The target is the gamma subunit of a bacterial pyruvate ferredoxin oxidoreductase.

Target sequence: MKEILWHGRGGQGAFTASRLLGAAFTSQSERNYAIAFPSFGPERRGAPVRAFNRIADRMIGDRSVIARADYVLYLDQSLLTEDYENELKSGGLIFVNSKDEDVHRDERIIRFDASGLGEKILGLPISNTAILGFWAGYTGEIALDSLISVAENSLPSRIRAKNIEILKQAYESGNRYER

Starting minibinder sequence: LSALERELQRQLDVLYDLWREYKALVEANGFSDAELLELGREFVRRARDADVNGTTLFEFAELKAAQAAQFGNPPAERFAEALLEVIGELPQEN

All structures and binding outcomes here are computer predictions, not measurements.

## Mutant 1: Asp17

Q: The binder's Asp17, in helix 1, only grazes the target's Arg45. How would changing aspartate 17 to tyrosine affect engagement with the target?

A: It greatly weakens predicted engagement, so the starting design remains the running best. Tyr17 finds no lasting contact with the target. A negative charge near Arg45 may help even without close contact, or the ring may simply fit poorly.

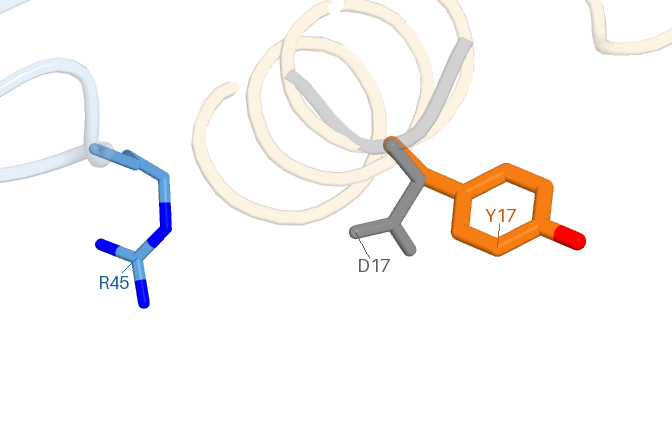
Aspartate 17 to tyrosine, with the old side chain in gray, the new one in orange and the target's Arg45 in blue. Each close-up shows one of several predicted models, with close polar atoms joined by dashes; some don't hold up in repeat predictions, and the text doesn't count them.

## Mutant 2: Glu59

Q: In the binder's helix 3, Glu59 rests against the target's Gly13 and Thr16 and hydrogen-bonds to its Asn128. How would binding shift on changing glutamate 59 to asparagine?

A: It is predicted to strengthen, and this mutant becomes the running best. Asn59 keeps those contacts and adds a hydrogen bond to Thr16, while the binder's Glu62 loses its own bond to that residue. Among other shifts, the binder's Lys23 gains a salt bridge to the target's Glu43. A neutral amide probably suits the uncharged partners of position 59 better than a carboxylate, which is costly to pull out of water.

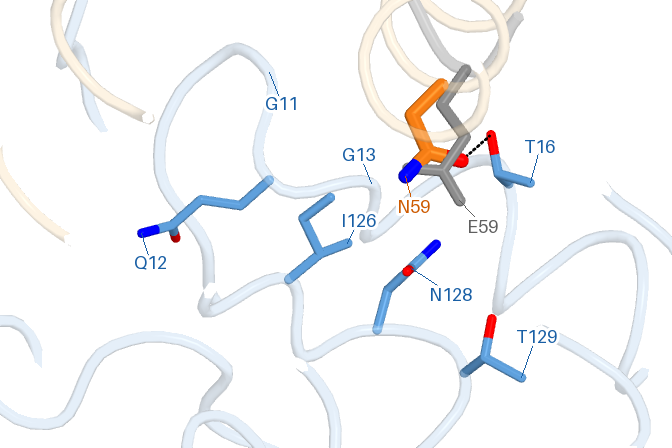
Glutamate 59 to asparagine, among target residues including Gly13, Thr16 and Asn128.

## Mutant 3: Lys23

Q: The binder's Lys23, in helix 1, now pairs with the target's Glu43. Does changing lysine 23 to arginine reduce binding?

A: No, predicted binding holds, and the running best keeps lysine. Arg23 forms the same salt bridge, suggesting that either positive side chain serves.

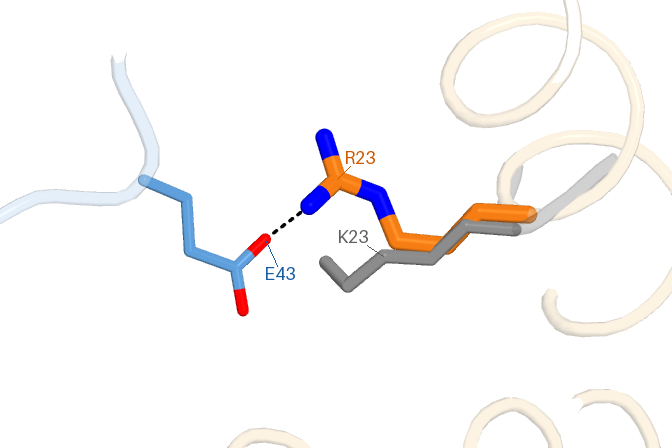
Lysine 23 to arginine, beside the target's Glu43.

## Mutant 4: Leu63

Q: Leu63, in the binder's helix 3, lies against the target's Gly10. Is there any binding benefit from changing leucine 63 to valine?

A: None. It is a predicted liability, and leucine stays. Val63 touches the target's Phe40 instead of Gly10. Valine is shorter and branches close to the backbone, so it probably lacks leucine's reach and may sit less comfortably in a helix.

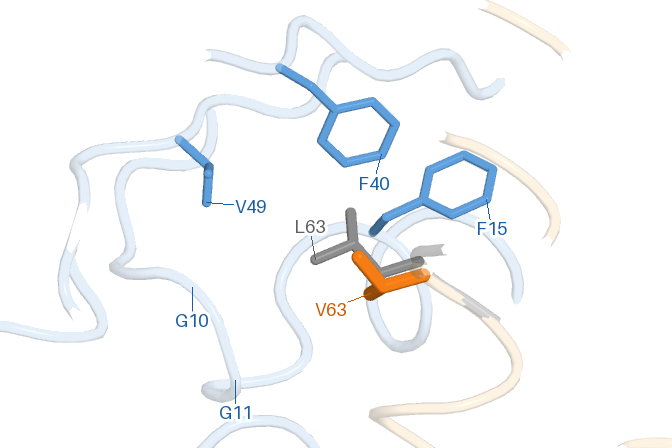
Leucine 63 to valine, near the target's Gly10, Phe15 and Phe40.

## Mutant 5: Glu62

Q: The binder's Glu62, in helix 3, forms a salt bridge with the target's Arg19. After changing glutamate 62 to tryptophan, would you call the result a stronger or weaker binder?

A: Much weaker, by prediction, so glutamate is kept. Trp62 leans against Arg19 but cannot balance its charge. Aromatic rings often pair well with arginine, yet here that seems a poor substitute for the salt bridge.

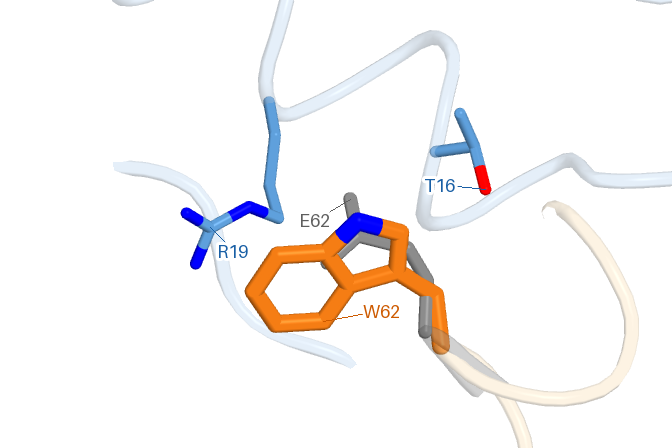
Glutamate 62 to tryptophan, with the target's Thr16 and Arg19.

## Mutant 6: Asn59

Q: The binder's Asn59 touches the target's Gly13 and Thr16 and hydrogen-bonds to its Thr16 and Asn128. How would changing asparagine 59 to tyrosine affect engagement?

A: It leaves predicted engagement about the same, and asparagine stays. Tyr59 extends to the target's Gly11 and Ile126 and hydrogen-bonds to its Asn128 and Asn163, while contacts along the binder's helix 1 rearrange. Since two neutral hydrogen-bonding residues of such different sizes fare alike, glutamate's drawback is more likely its charge than its length.

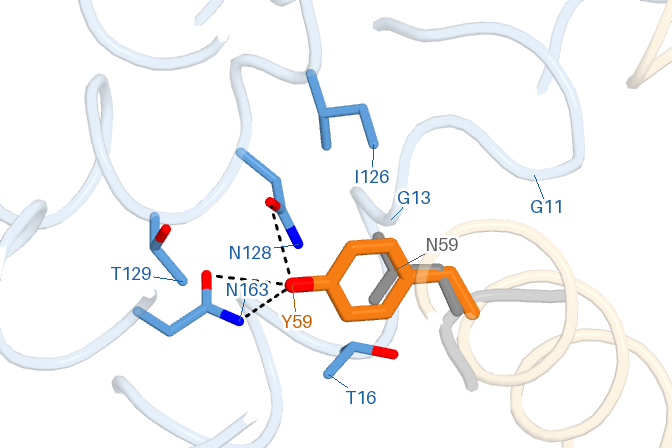
Asparagine 59 to tyrosine, among target residues including Thr16, Ile126, Asn128 and Asn163.

## Mutant 7: Gln70

Q: Gln70, in the binder's helix 3, touches the target's Pro38 and Phe40 and hydrogen-bonds to the Pro38 backbone. How would binding shift on changing glutamine 70 to serine?

A: It is not expected to shift, and the running best stands. Ser70 retains only the contact with Phe40. The lost hydrogen bond apparently adds little, perhaps because water can take its place.

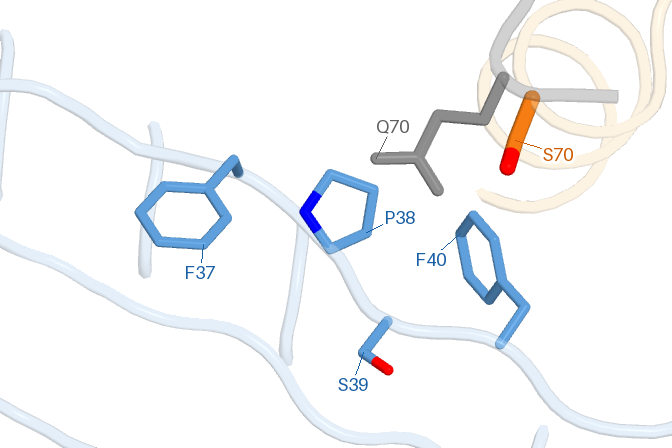
Glutamine 70 to serine, alongside the target's Pro38, Ser39 and Phe40.

## Mutant 8: Thr56

Q: The binder's Thr56, in helix 3, just brushes the target's Ile126. Does changing threonine 56 to tyrosine reduce binding?

A: Yes, predicted binding falls sharply, and the replacement is dropped. Tyr56 presses on the target's Gly11 and Ile126, but the binder's Leu12 loses touch with Gly11 and its Lys23 loses the salt bridge to the target's Glu43. The large ring may crowd this spot and nudge the binder's helix 1 out of place.

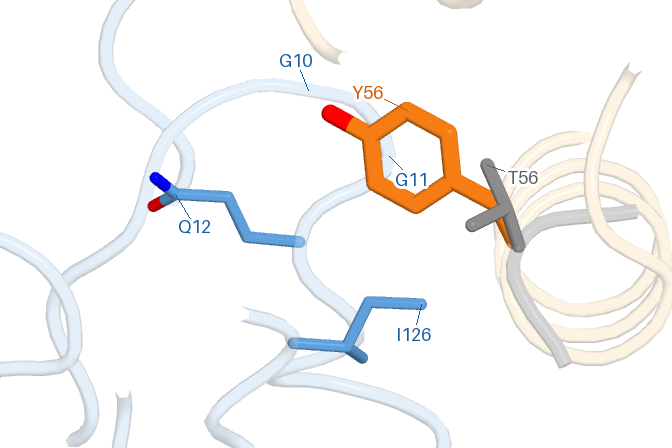
Threonine 56 to tyrosine, near the target's Gly11 and Ile126.

## Mutant 9: Gly54

Q: Gly54, at the start of the binder's helix 3, scarcely reaches the target's Ile159. Is there any binding benefit from changing glycine 54 to tryptophan?

A: Neither benefit nor harm is predicted, so glycine stays. Trp54 settles against the target's Arg158, and the backbone of the binder's Ile87 gains a hydrogen bond to that arginine. The binder's Leu90 and Pro91 lose their contacts with it, however, so gains and losses may cancel.

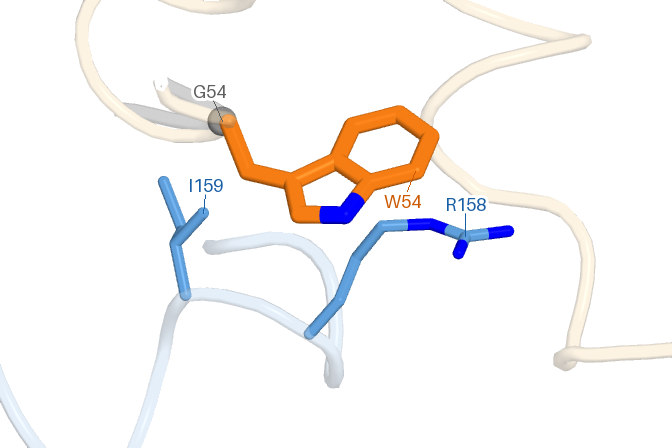
Glycine 54 to tryptophan, with the target's Arg158 and Ile159.

## Mutant 10: Leu4

Q: Leu4, early in the binder's helix 1, rests on the target's Glu119. After changing leucine 4 to methionine, would you call the result a stronger or weaker binder?

A: Neither. Modelled binding is comparable, and leucine remains. Met4 touches the same glutamate, so these similarly sized nonpolar side chains appear interchangeable here.

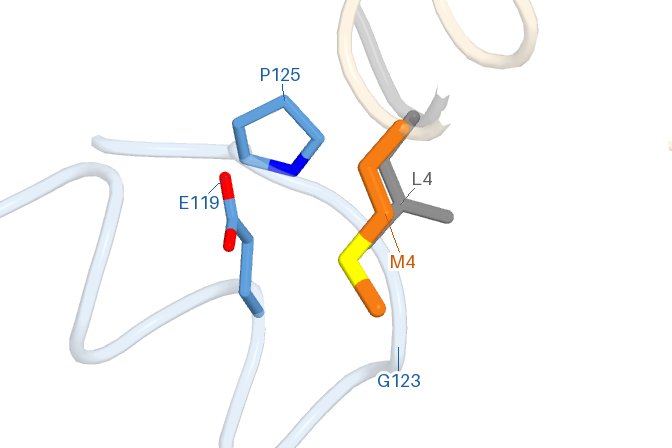
Leucine 4 to methionine, near the target's Glu119, Gly123 and Pro125.

## Mutant 11: Ala66

Q: The binder's Ala66, in helix 3, sits against the target's Phe15 and Pro38. How would changing alanine 66 to isoleucine affect engagement?

A: Computed engagement is essentially unchanged, and alanine is kept. Ile66 meets the same partners, and the binder's Glu62 regains its hydrogen bond to the target's Thr16. This nonpolar patch seems to accept the added bulk without rewarding it.

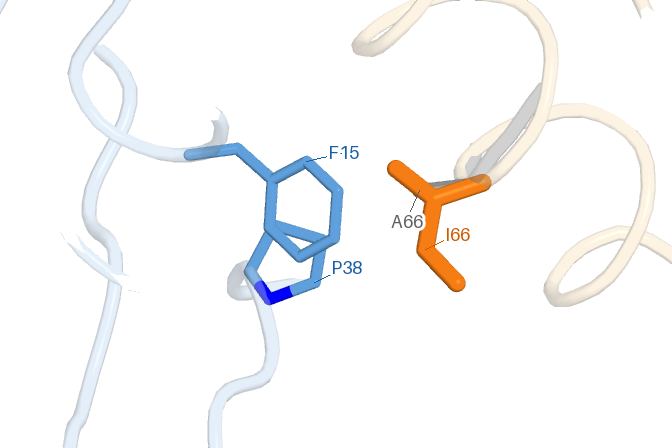
Alanine 66 to isoleucine, beside the target's Phe15 and Pro38.

## Mutant 12: Ala66

Q: With the binder's Ala66 still against the target's Phe15 and Pro38, how would binding shift on changing alanine 66 to leucine?

A: It is predicted to weaken, so alanine stays. Leu66 touches Phe15 but not Pro38. Isoleucine is the same size and is tolerated, which points to shape: leucine branches farther from the backbone and may meet this surface awkwardly.

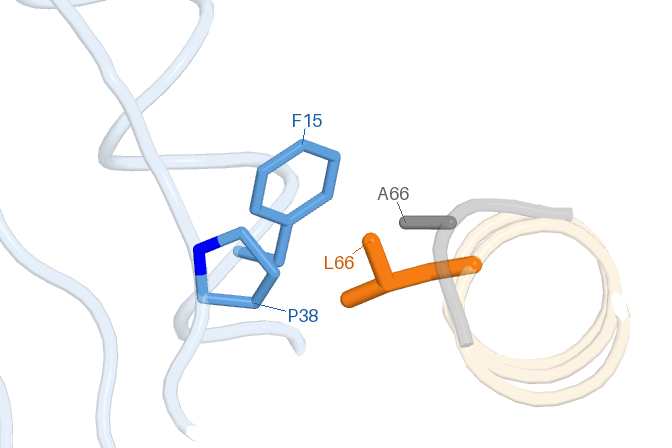
Alanine 66 to leucine, beside the target's Phe15 and Pro38.

## Mutant 13: Thr56

Q: The binder's Thr56 still makes only glancing contact with the target's Ile126. Does changing threonine 56 to valine reduce binding?

A: No, it increases predicted binding, and Val56 joins Asn59 in the running best. Val56 nestles against Ile126. Elsewhere, the binder's Asp17 and Lys64 gain salt bridges to the target's Arg45 and Glu43, respectively, while helix 1 gives up some packing. Valine has threonine's shape with a methyl in place of the hydroxyl, so it probably offers Ile126 a nonpolar partner without tyrosine's bulk.

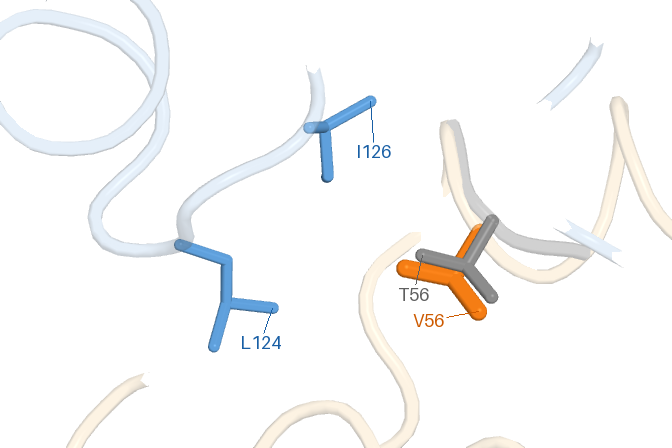
Threonine 56 to valine, with the target's Leu124 and Ile126.

## Mutant 14: Gln92

Q: Gln92, in the binder's tail, lies against the target's Ser157. Is there any binding benefit from changing glutamine 92 to proline?

A: The prediction shows no benefit and no harm, and glutamine remains. Pro92 only skims the target's Ser157 and Arg158, which suggests that the glutamine's contact contributes little.

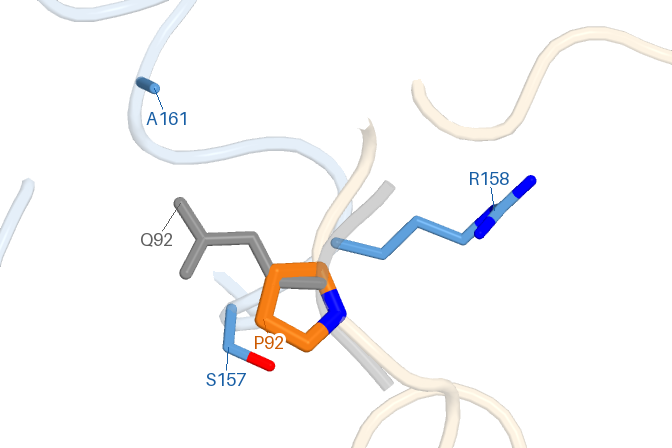
Glutamine 92 to proline, near the target's Ser157 and Arg158.

## Mutant 15: Leu63

Q: With Val56 in place, the binder's Leu63 touches both Gly10 and Phe40 of the target. After changing leucine 63 to valine in this setting, would you call the result a stronger or weaker binder?

A: Far weaker in the prediction, so leucine is retained. Val63 keeps the Phe40 contact but again misses Gly10, and the binder's Gln67 loses touch with the target's Glu43. A setback in both settings supports the idea that leucine's reach matters.

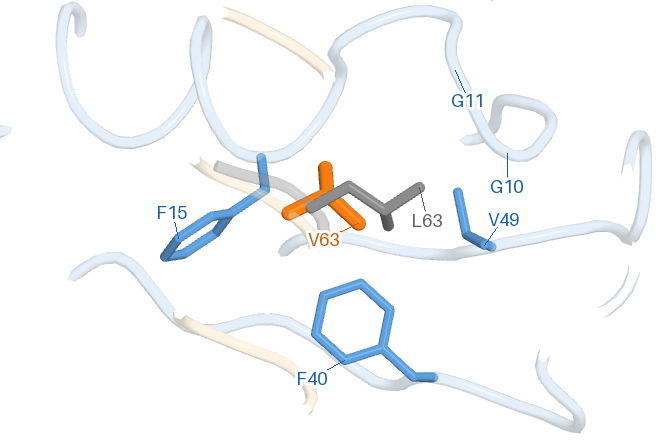
Leucine 63 to valine, with the target's Gly10, Phe40 and neighboring residues.

## Mutant 16: Ala66

Q: In the running best, the binder's Ala66 now rests on the target's Phe15 and Phe40. How would changing alanine 66 to glycine affect engagement?

A: It leaves predicted engagement much as it is, and alanine stays. Gly66 has only faint contact with the target's Phe15 and Pro38, while the binder's helix 1 reshuffles its contacts with the target's Arg45. Close packing at position 66 seems dispensable, so leucine's penalty there more likely reflects poor fit than a missing contact.

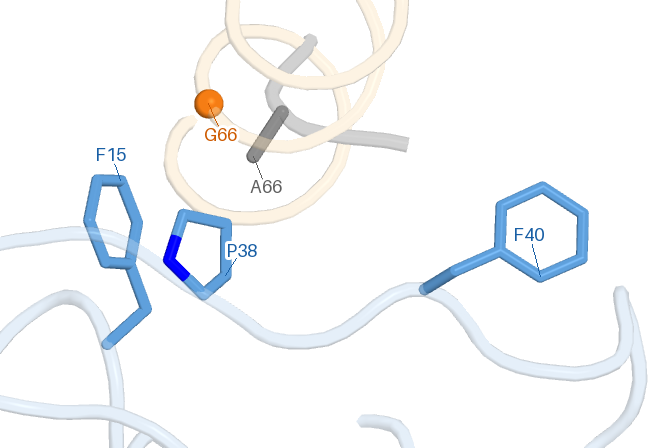
Alanine 66 to glycine, near the target's Phe15, Pro38 and Phe40.

## The resulting design

The overall best carries two replacements, glutamate 59 to asparagine and threonine 56 to valine. Its predicted binding is far better than that of the starting design, and its interface is modelled with confidence.

Final sequence: LSALERELQRQLDVLYDLWREYKALVEANGFSDAELLELGREFVRRARDADVNGTVLFNFAELKAAQAAQFGNPPAERFAEALLEVIGELPQEN

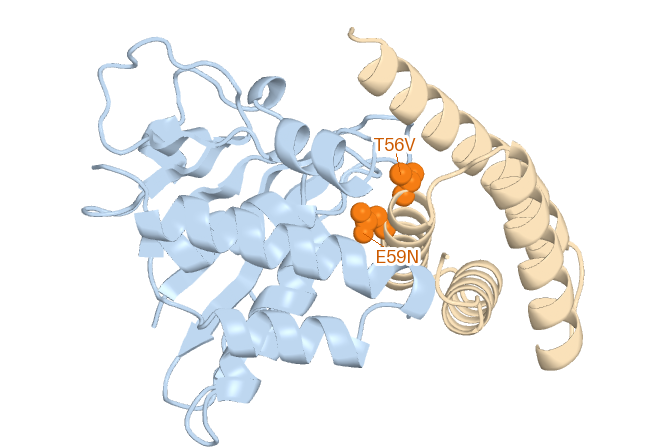
The whole final complex, with the target in pale blue, the binder in pale orange and the changed side chains, Val56 and Asn59, as orange spheres.

## What this target wants

The predictions favor a closely fitted helix 3 in the binder. Position 56 does best with a compact nonpolar side chain against the target's Ile126, and position 59 with a neutral hydrogen-bonding one near the target's Thr16 and Asn128. At position 63, they favor leucine, which reaches the target's Gly10 as well as its Phe40. They also favor acidic residues facing two of the target's arginines, with the binder's Glu62 opposite Arg19 and its Asp17 opposite Arg45, although each is compared only with a large aromatic residue.

Binder positions 4, 23, 54, 70 and 92 tolerate the replacements tried without predicted gain, and position 66 accepts glycine, alanine or isoleucine. The predictions argue against tyrosine at 17 or 56, a negative charge at 59, tryptophan at 62, valine at 63 and leucine at 66.